# Reading the interface of a minibinder on a GyrI-like domain

An arginine sits on a loop at one edge of this binding site, across from a helix bearing a tryptophan and a methionine. The target is a GyrI-like domain-containing protein from Leeia, and the design is a helical minibinder of 78 residues. Every structure and binding change here is computed, and none is measured.

Target sequence: MNYHTLQQPQRIIGMAFRTSNDTADQDIPAYWQQVMGGQKLDGISGRLDDAVYAVYTEFSHPGVDNIGPYTYVIGVAVTDDAPVPDGLQAFTLPAARYAVFDVPSGRPEHVGERWREIWNWNDARKAYRCDFERYRQQADGRCDIAIHVGIH

Starting binder: SIEEIAEELAKDLQKVLEEAKDDDAKYFKQLSKLVQELKKTAKEKGVDAYEVINEVFDNFGFRPEEAITMLLMLSANN

Co-folded model of the target and the binder:
Amino acid sequence: MNYHTLQQPQRIIGMAFRTSNDTADQDIPAYWQQVMGGQKLDGISGRLDDAVYAVYTEFSHPGVDNIGPYTYVIGVAVTDDAPVPDGLQAFTLPAARYAVFDVPSGRPEHVGERWREIWNWNDARKAYRCDFERYRQQADGRCDIAIHVGIH
Amino acid sequence: SIEEIAEELAKDLQKVLEEAKDDDAKYFKQLSKLVQELKKTAKEKGVDAYEVINEVFDNFGFRPEEAITMLLMLSANN
Repeated sequence: MNYHTLQQPQRIIGMAFRTSNDTADQDIPAYWQQVMGGQKLDGISGRLDDAVYAVYTEFSHPGVDNIGPYTYVIGVAVTDDAPVPDGLQAFTLPAARYAVFDVPSGRPEHVGERWREIWNWNDARKAYRCDFERYRQQADGRCDIAIHVGIH
Repeated sequence: SIEEIAEELAKDLQKVLEEAKDDDAKYFKQLSKLVQELKKTAKEKGVDAYEVINEVFDNFGFRPEEAITMLLMLSANN
């Protein structure tokens, strides 16, 4: 487990929907197929990197817990002045401290199990404001996947 | 057809999952090869590689999360 401080807010352009942990195991993979399988992120200007970001934000109980609906975003990191294409939205990763948990296998199907381990990590510092996953394809074909949990 | 290409990809994907179950480096190497072969076949046949992947994961009994890597591999090469 490592830590990373995001010194300035990071703008994300992507697509989003409301879900909850009750149904996320089905909703989230289906949303990936909708967004990526539909090539909805093609043509976004001002990208800062080649990573795809999955963002958990707009919790029902911010600062308290992750129970109830929240917004799930699939998007890309962009410059502050990047235009927002029709059909997409802009979101912000807060400038904050994040606890970083790698998914060692690099397999997206192991992300849910990693979250269950993080859920059992009962740390009072969890902010319940914004968490995100960063997905980056390496040159050798391996996928770097890191879960960032917003903390105080 | 998209279905015929998807059926062949499903066979190859099942073999990758079986052979590389506990070897992540082998898994990504073999999966990357399948994605490159899919891109070539899709171009040759005039079909959308994303539709082939969707067909595989909608109809051939794989876990939906397993599609994400292949979708990321396709987008990274565009």

Each mutant is made from, and compared with, the reference: the best design so far, initially the starting binder. Edits always belong to the binder.

## The target's R107 loop

Problem: Evaluate the effect of Y27K and F28K on affinity.

Solution: Predicted affinity decreases sharply. In the reference, these helix 2 rings lie against target R107, and F28 also covers G106, G141 and R142. The lysine mutant cannot be placed reliably. It probably suffers from losing flat surfaces and bringing positive charge near arginines.

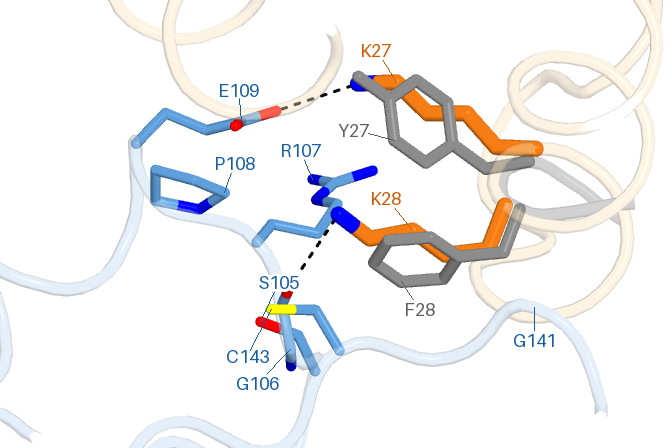
Y27K and F28K near target R107 and G141, with old side chains gray, new ones orange and target residues blue. Only one of the repeated predictions is pictured each time, with dashes for its possible hydrogen bonds; the text follows the consensus of the predictions, so the two can differ.

Problem: How does predicted affinity change with D24N and D58Y?

Solution: It holds steady. N24 trades a salt bridge to target R107 for hydrogen bonds to R107 and the S105 backbone, perhaps an even exchange. On helix 3, Y58 gives up the aspartate's hydrogen bond to target Q33 and only grazes the surface.

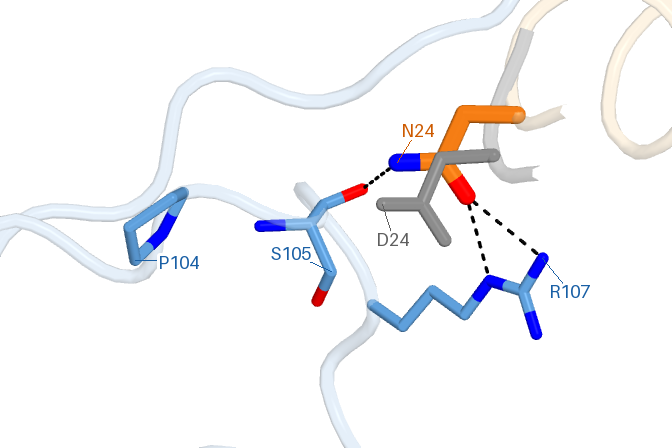
D24N beside target S105 and R107.

Problem: Would ordering K21V with N54V give us a better binder?

Solution: No, a far worse one is predicted. Loop position 21 loses its backbone hydrogen bond to target R107, while V54 presses on target Q33, which the asparagine only brushed. The binder shifts and its D58 loses Q33, so the damage may come from the altered fit.

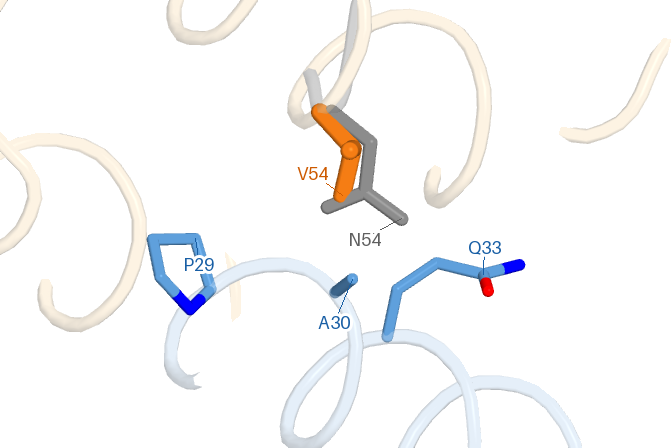
N54V near target P29 and Q33, with the old binder laid onto the new pose.

Problem: Verdict on A20V with Y27I?

Solution: Detrimental, by prediction. V20 loses the backbone hydrogen bond to target R107, and I27 scarcely reaches that arginine. A flat ring plausibly supports it better than a short, branched chain.

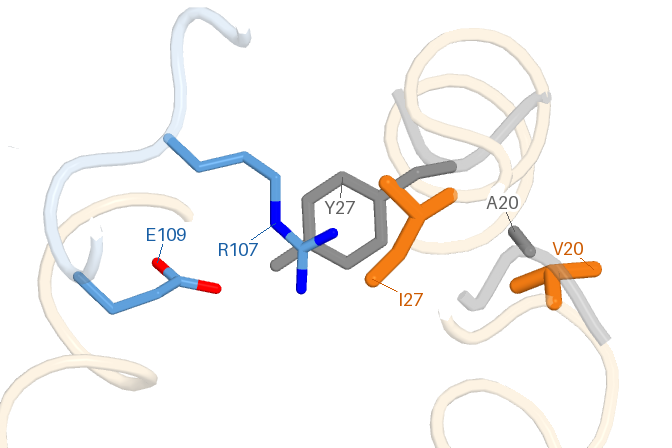
A20V and Y27I near target R107 and E109.

## The target's M36 helix and E109

Problem: Is E66D with L71I an upgrade?

Solution: No, a large predicted downgrade. On helix 4, D66 stays near the like charge of target E109 but no longer packs against it. I71 keeps target M36 and adds Q33, while binder D58 loses its bond to Q33. The contacts hardly explain so large a drop, though isoleucine's branching near the backbone may suit the helix poorly.

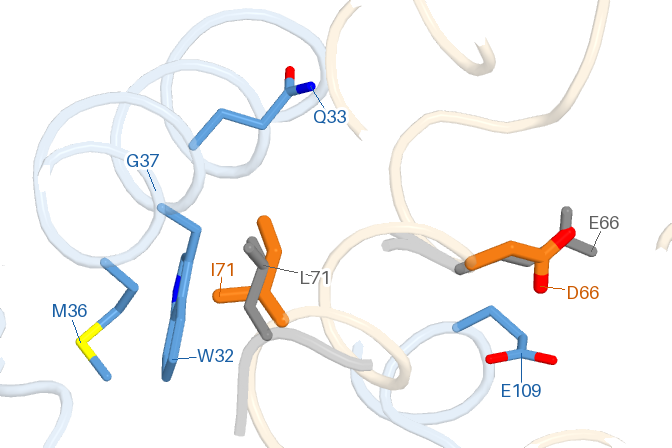
L71I and E66D near target Q33, M36 and E109.

Problem: Evaluate the effect of A20T and Y50W on affinity.

Solution: No discernible effect is predicted. T20 keeps the backbone bond to target R107. W50, on helix 3, covers target M36, G37 and Q39 as tyrosine does and adds a hydrogen bond to Q39, but binder K21 and F28 lose hold of R107. Either ring seems acceptable at 50.

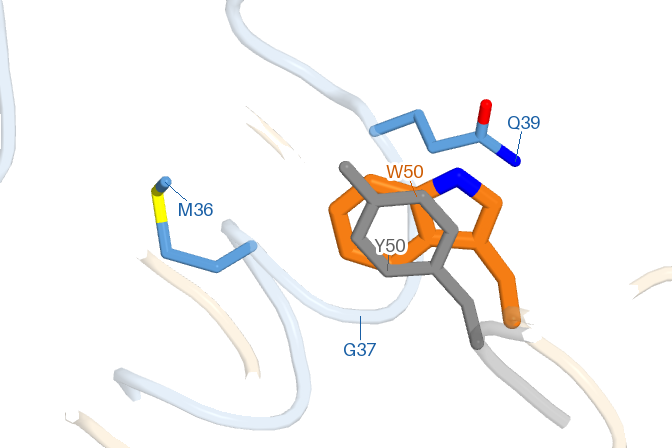
Y50W against target M36, G37 and Q39.

Problem: Describe the change in predicted affinity from P64V and E66K.

Solution: It stays level. V64, at the start of helix 4, rests on target P29 and Q33, where proline only skims P29. K66 turns repulsion from target E109 into a salt bridge. Exposed charge pairs compete with water, which may explain the lack of gain.

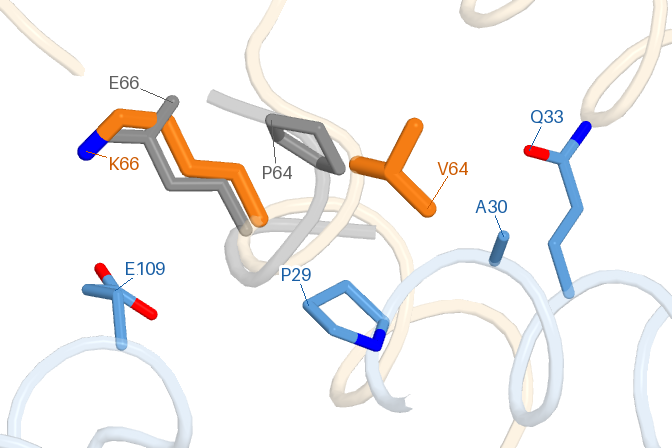
P64V and E66K near target P29, Q33 and E109.

## The target's G141 loop and Q137 strand

Problem: Would ordering F28H with T69A give us a better binder?

Solution: Yes, a far better one is predicted, and it becomes the reference. H28 keeps the phenylalanine's contacts and adds a hydrogen bond to the target's S105 backbone. A69 settles on target P108, which threonine only grazes. Binder Y27 now bonds to target E109, and binder M73 meets target Q137. A polar ring and a smaller helical residue may allow closer seating, though their shares cannot be separated.

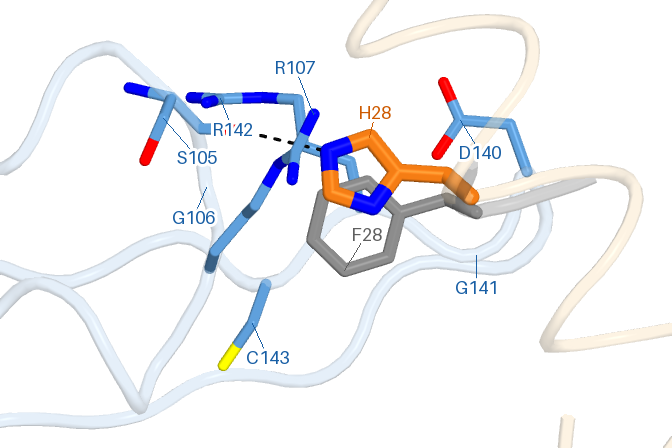
F28H among target S105, G106, R107 and G141.

Problem: Verdict on P64Q with A76K?

Solution: Neutral, as modelled. Q64 keeps target P29 and adds A30 and a hydrogen bond to Q33. K76, late in helix 4, still touches target Q137, now bonding to its backbone and pairing with target D50. Ordering these flexible chains may cost what their bonds earn.

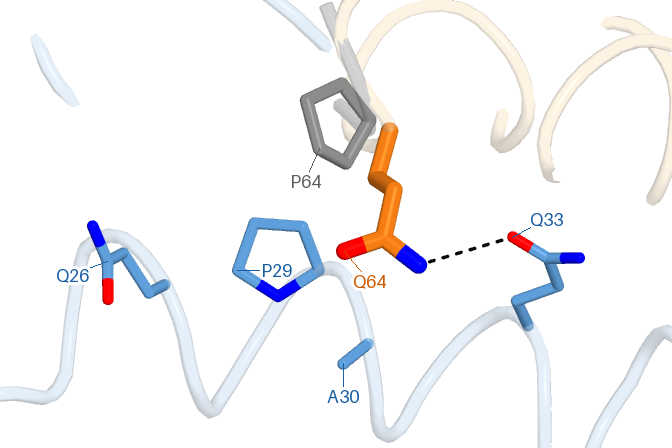
P64Q near target P29, A30 and Q33.

## Around target M36 and R47

Problem: Is Y50E with L71E an upgrade?

Solution: No, a predicted downgrade. E50 keeps target G37 and Q39 but leaves M36, while E71 keeps M36 and leaves Q33. Carboxylates probably make poor cover for a greasy methionine.

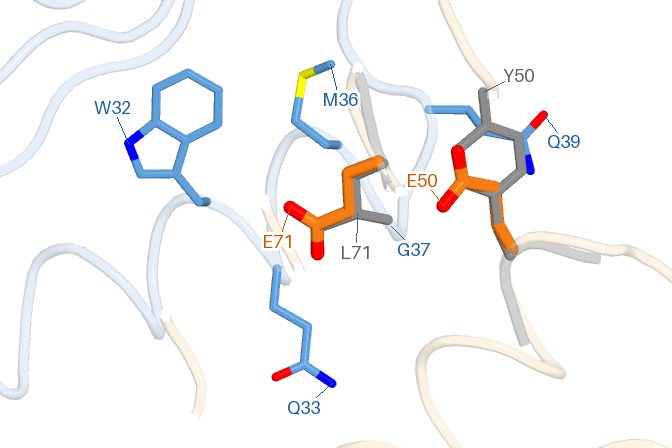
Y50E and L71E around target M36 and Q39.

Problem: Evaluate the effect of L71Y and S75Y on affinity.

Solution: Predicted affinity increases, and this mutant becomes the reference. Y71 extends the leucine's contacts to target G37. S75 only brushes target M36, whereas Y75 nestles among M36, L41, R47, V52 and V76, hydrogen bonding to R47 and the L41 backbone. Tyrosine seems suited to this greasy pocket with polar partners at its edge.

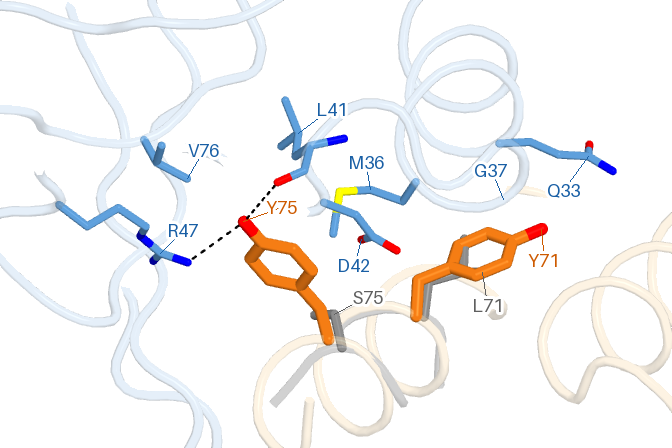
L71Y and S75Y near target M36, L41 and R47.

Problem: What happens to predicted affinity with D22P and E65F?

Solution: It falls. Loop position 22 only skims target R107 either way, and F65 touches target P29 and E109 as glutamate does. Elsewhere, binder A20, E66 and Y75 lose contacts with target R107, E109 and R47, respectively. The edited residues' own contacts do not explain the fall.

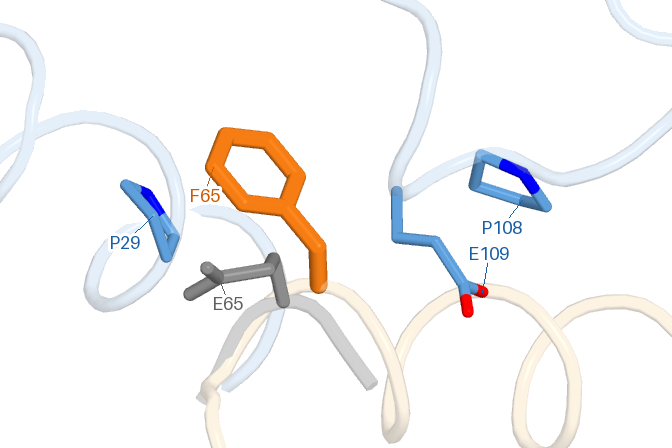
E65F near target P29 and E109.

Problem: Would ordering M73V with Y75L give us a better binder?

Solution: No, the prediction is a worse one. V73 keeps target Q137 but falls short of G141. L75 retains only target M36, giving up the deeper pocket and the tyrosine's hydrogen bonds. Lost reach is the likely cost.

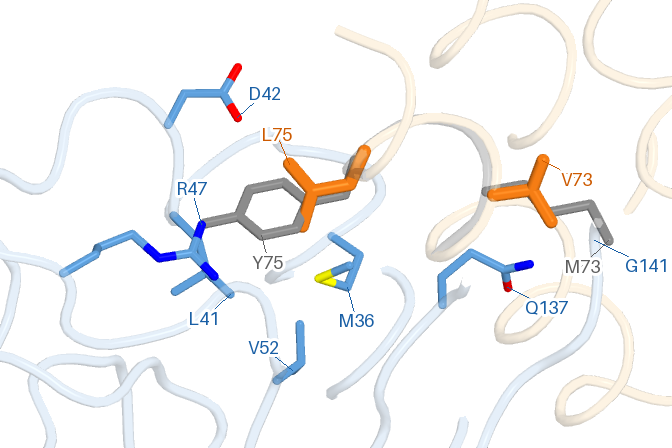
M73V and Y75L near target M36, R47, Q137 and G141.

Problem: Verdict on A20L with Y71R?

Solution: Neutral in the prediction. L20 keeps the backbone bond to target R107. R71 loses target G37 but still lies along Q33 and M36, so its long chain apparently can stand in for the ring.

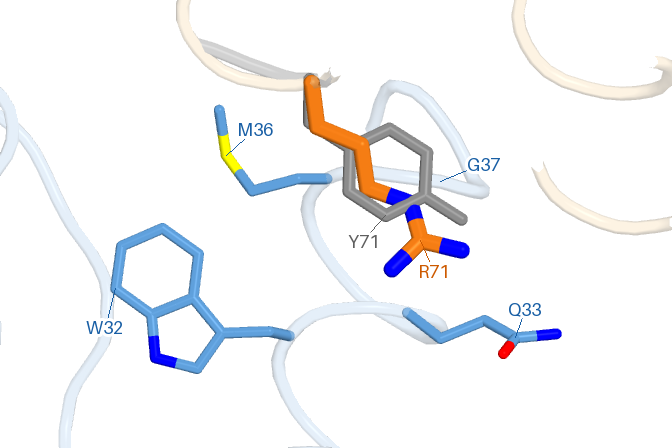
Y71R beside target Q33, M36 and G37.

Problem: Is Y71V with M73F an upgrade?

Solution: No, a steep downgrade is computed. F73 keeps the methionine's contacts with target Q137 and G141. V71 retains M36 but loses Q33 and G37, and binder N54 also leaves G37. Together with the isoleucine mutant, this suggests that branching near the backbone is unwelcome at 71, although neither edit appears alone.

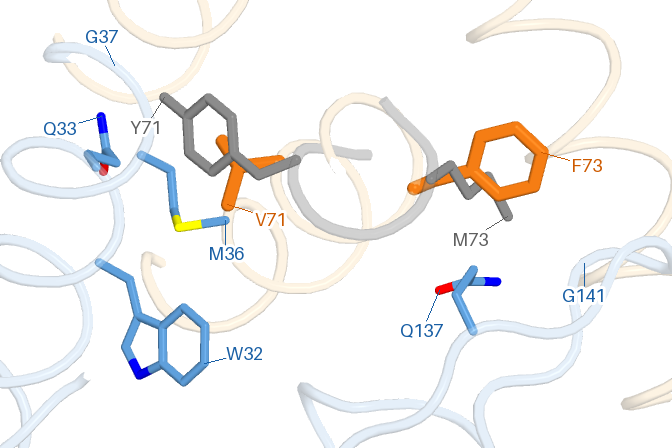
Y71V and M73F near target M36, Q137 and G141.

Problem: Evaluate the effect of Y50G and Y75P on affinity.

Solution: Predicted affinity decreases greatly. G50 loses target M36 and hardly reaches Q39, while P75 abandons the pocket. Besides removing the rings, glycine and proline probably destabilize their helices.

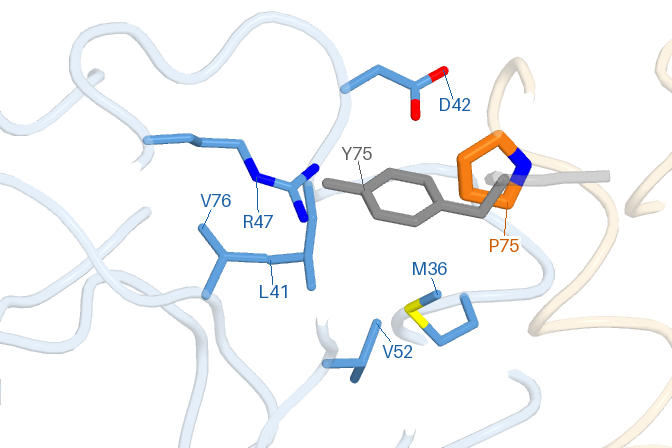
Y75P near target M36, L41 and R47.

## The rim: target E109, D42 and S105

Problem: Describe the change in predicted affinity from E66I and N78Q.

Solution: It rises, making this mutant the reference. I66 packs against target E109 as glutamate does, but without a like charge, and binder R63 gains a bond to the E109 backbone. Terminal Q78 just brushes target D42, where asparagine has no lasting contact. Uncharged packing may help, but neither edit is isolated.

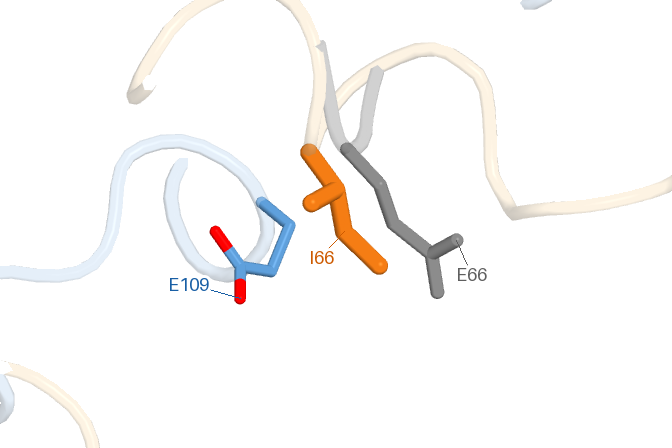
E66I beside target E109.

Problem: Would ordering D24L with D48G give us a better binder?

Solution: No, an equivalent one is predicted, so the reference stays. L24 keeps target S105 and replaces the R107 salt bridge with packing. G48, in a loop, loses the hydrogen bond to target Q39. Neither polar link appears essential.

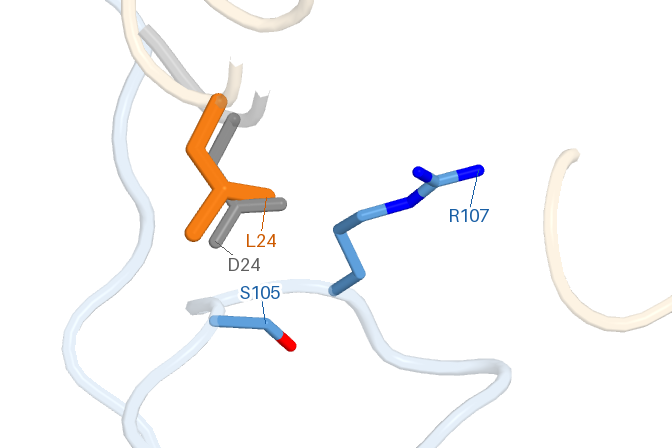
D24L beside target S105 and R107.

## The whole interface

The best design carries F28H, T69A, L71Y, S75Y, E66I and N78Q. It has a confidently modelled interface and is predicted to bind far better than the start.

Final binder: SIEEIAEELAKDLQKVLEEAKDDDAKYHKQLSKLVQELKKTAKEKGVDAYEVINEVFDNFGFRPEIAIAMYLMLYANQ

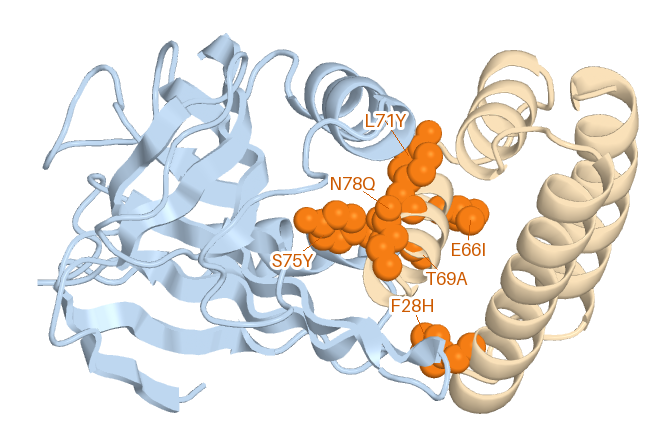
The final complex, with the target pale blue, the binder pale orange and side chains that differ from the start as orange spheres.

At the target's R107 loop, the predictions favor rings: tyrosine at binder position 27 and histidine at 28, which can also bond to the backbone. Around target M36, they favor an aromatic residue at 50, tyrosine or arginine at 71, and a tyrosine at 75 that reaches L41 and R47. Along helix 4, the favored design has uncharged I66 beside target E109, small A69 against P108, and M73 spanning Q137 and G141. Its I68 and L72, never varied, cover target W32.

Extra polar bonds at the rim bring little predicted gain. Since every edit comes with a partner, the cautions are inferences: avoid lysines at 27 and 28, acids beside target M36, valine or isoleucine at 71, shortened side chains at 75, and glycine or proline within the contacting helices.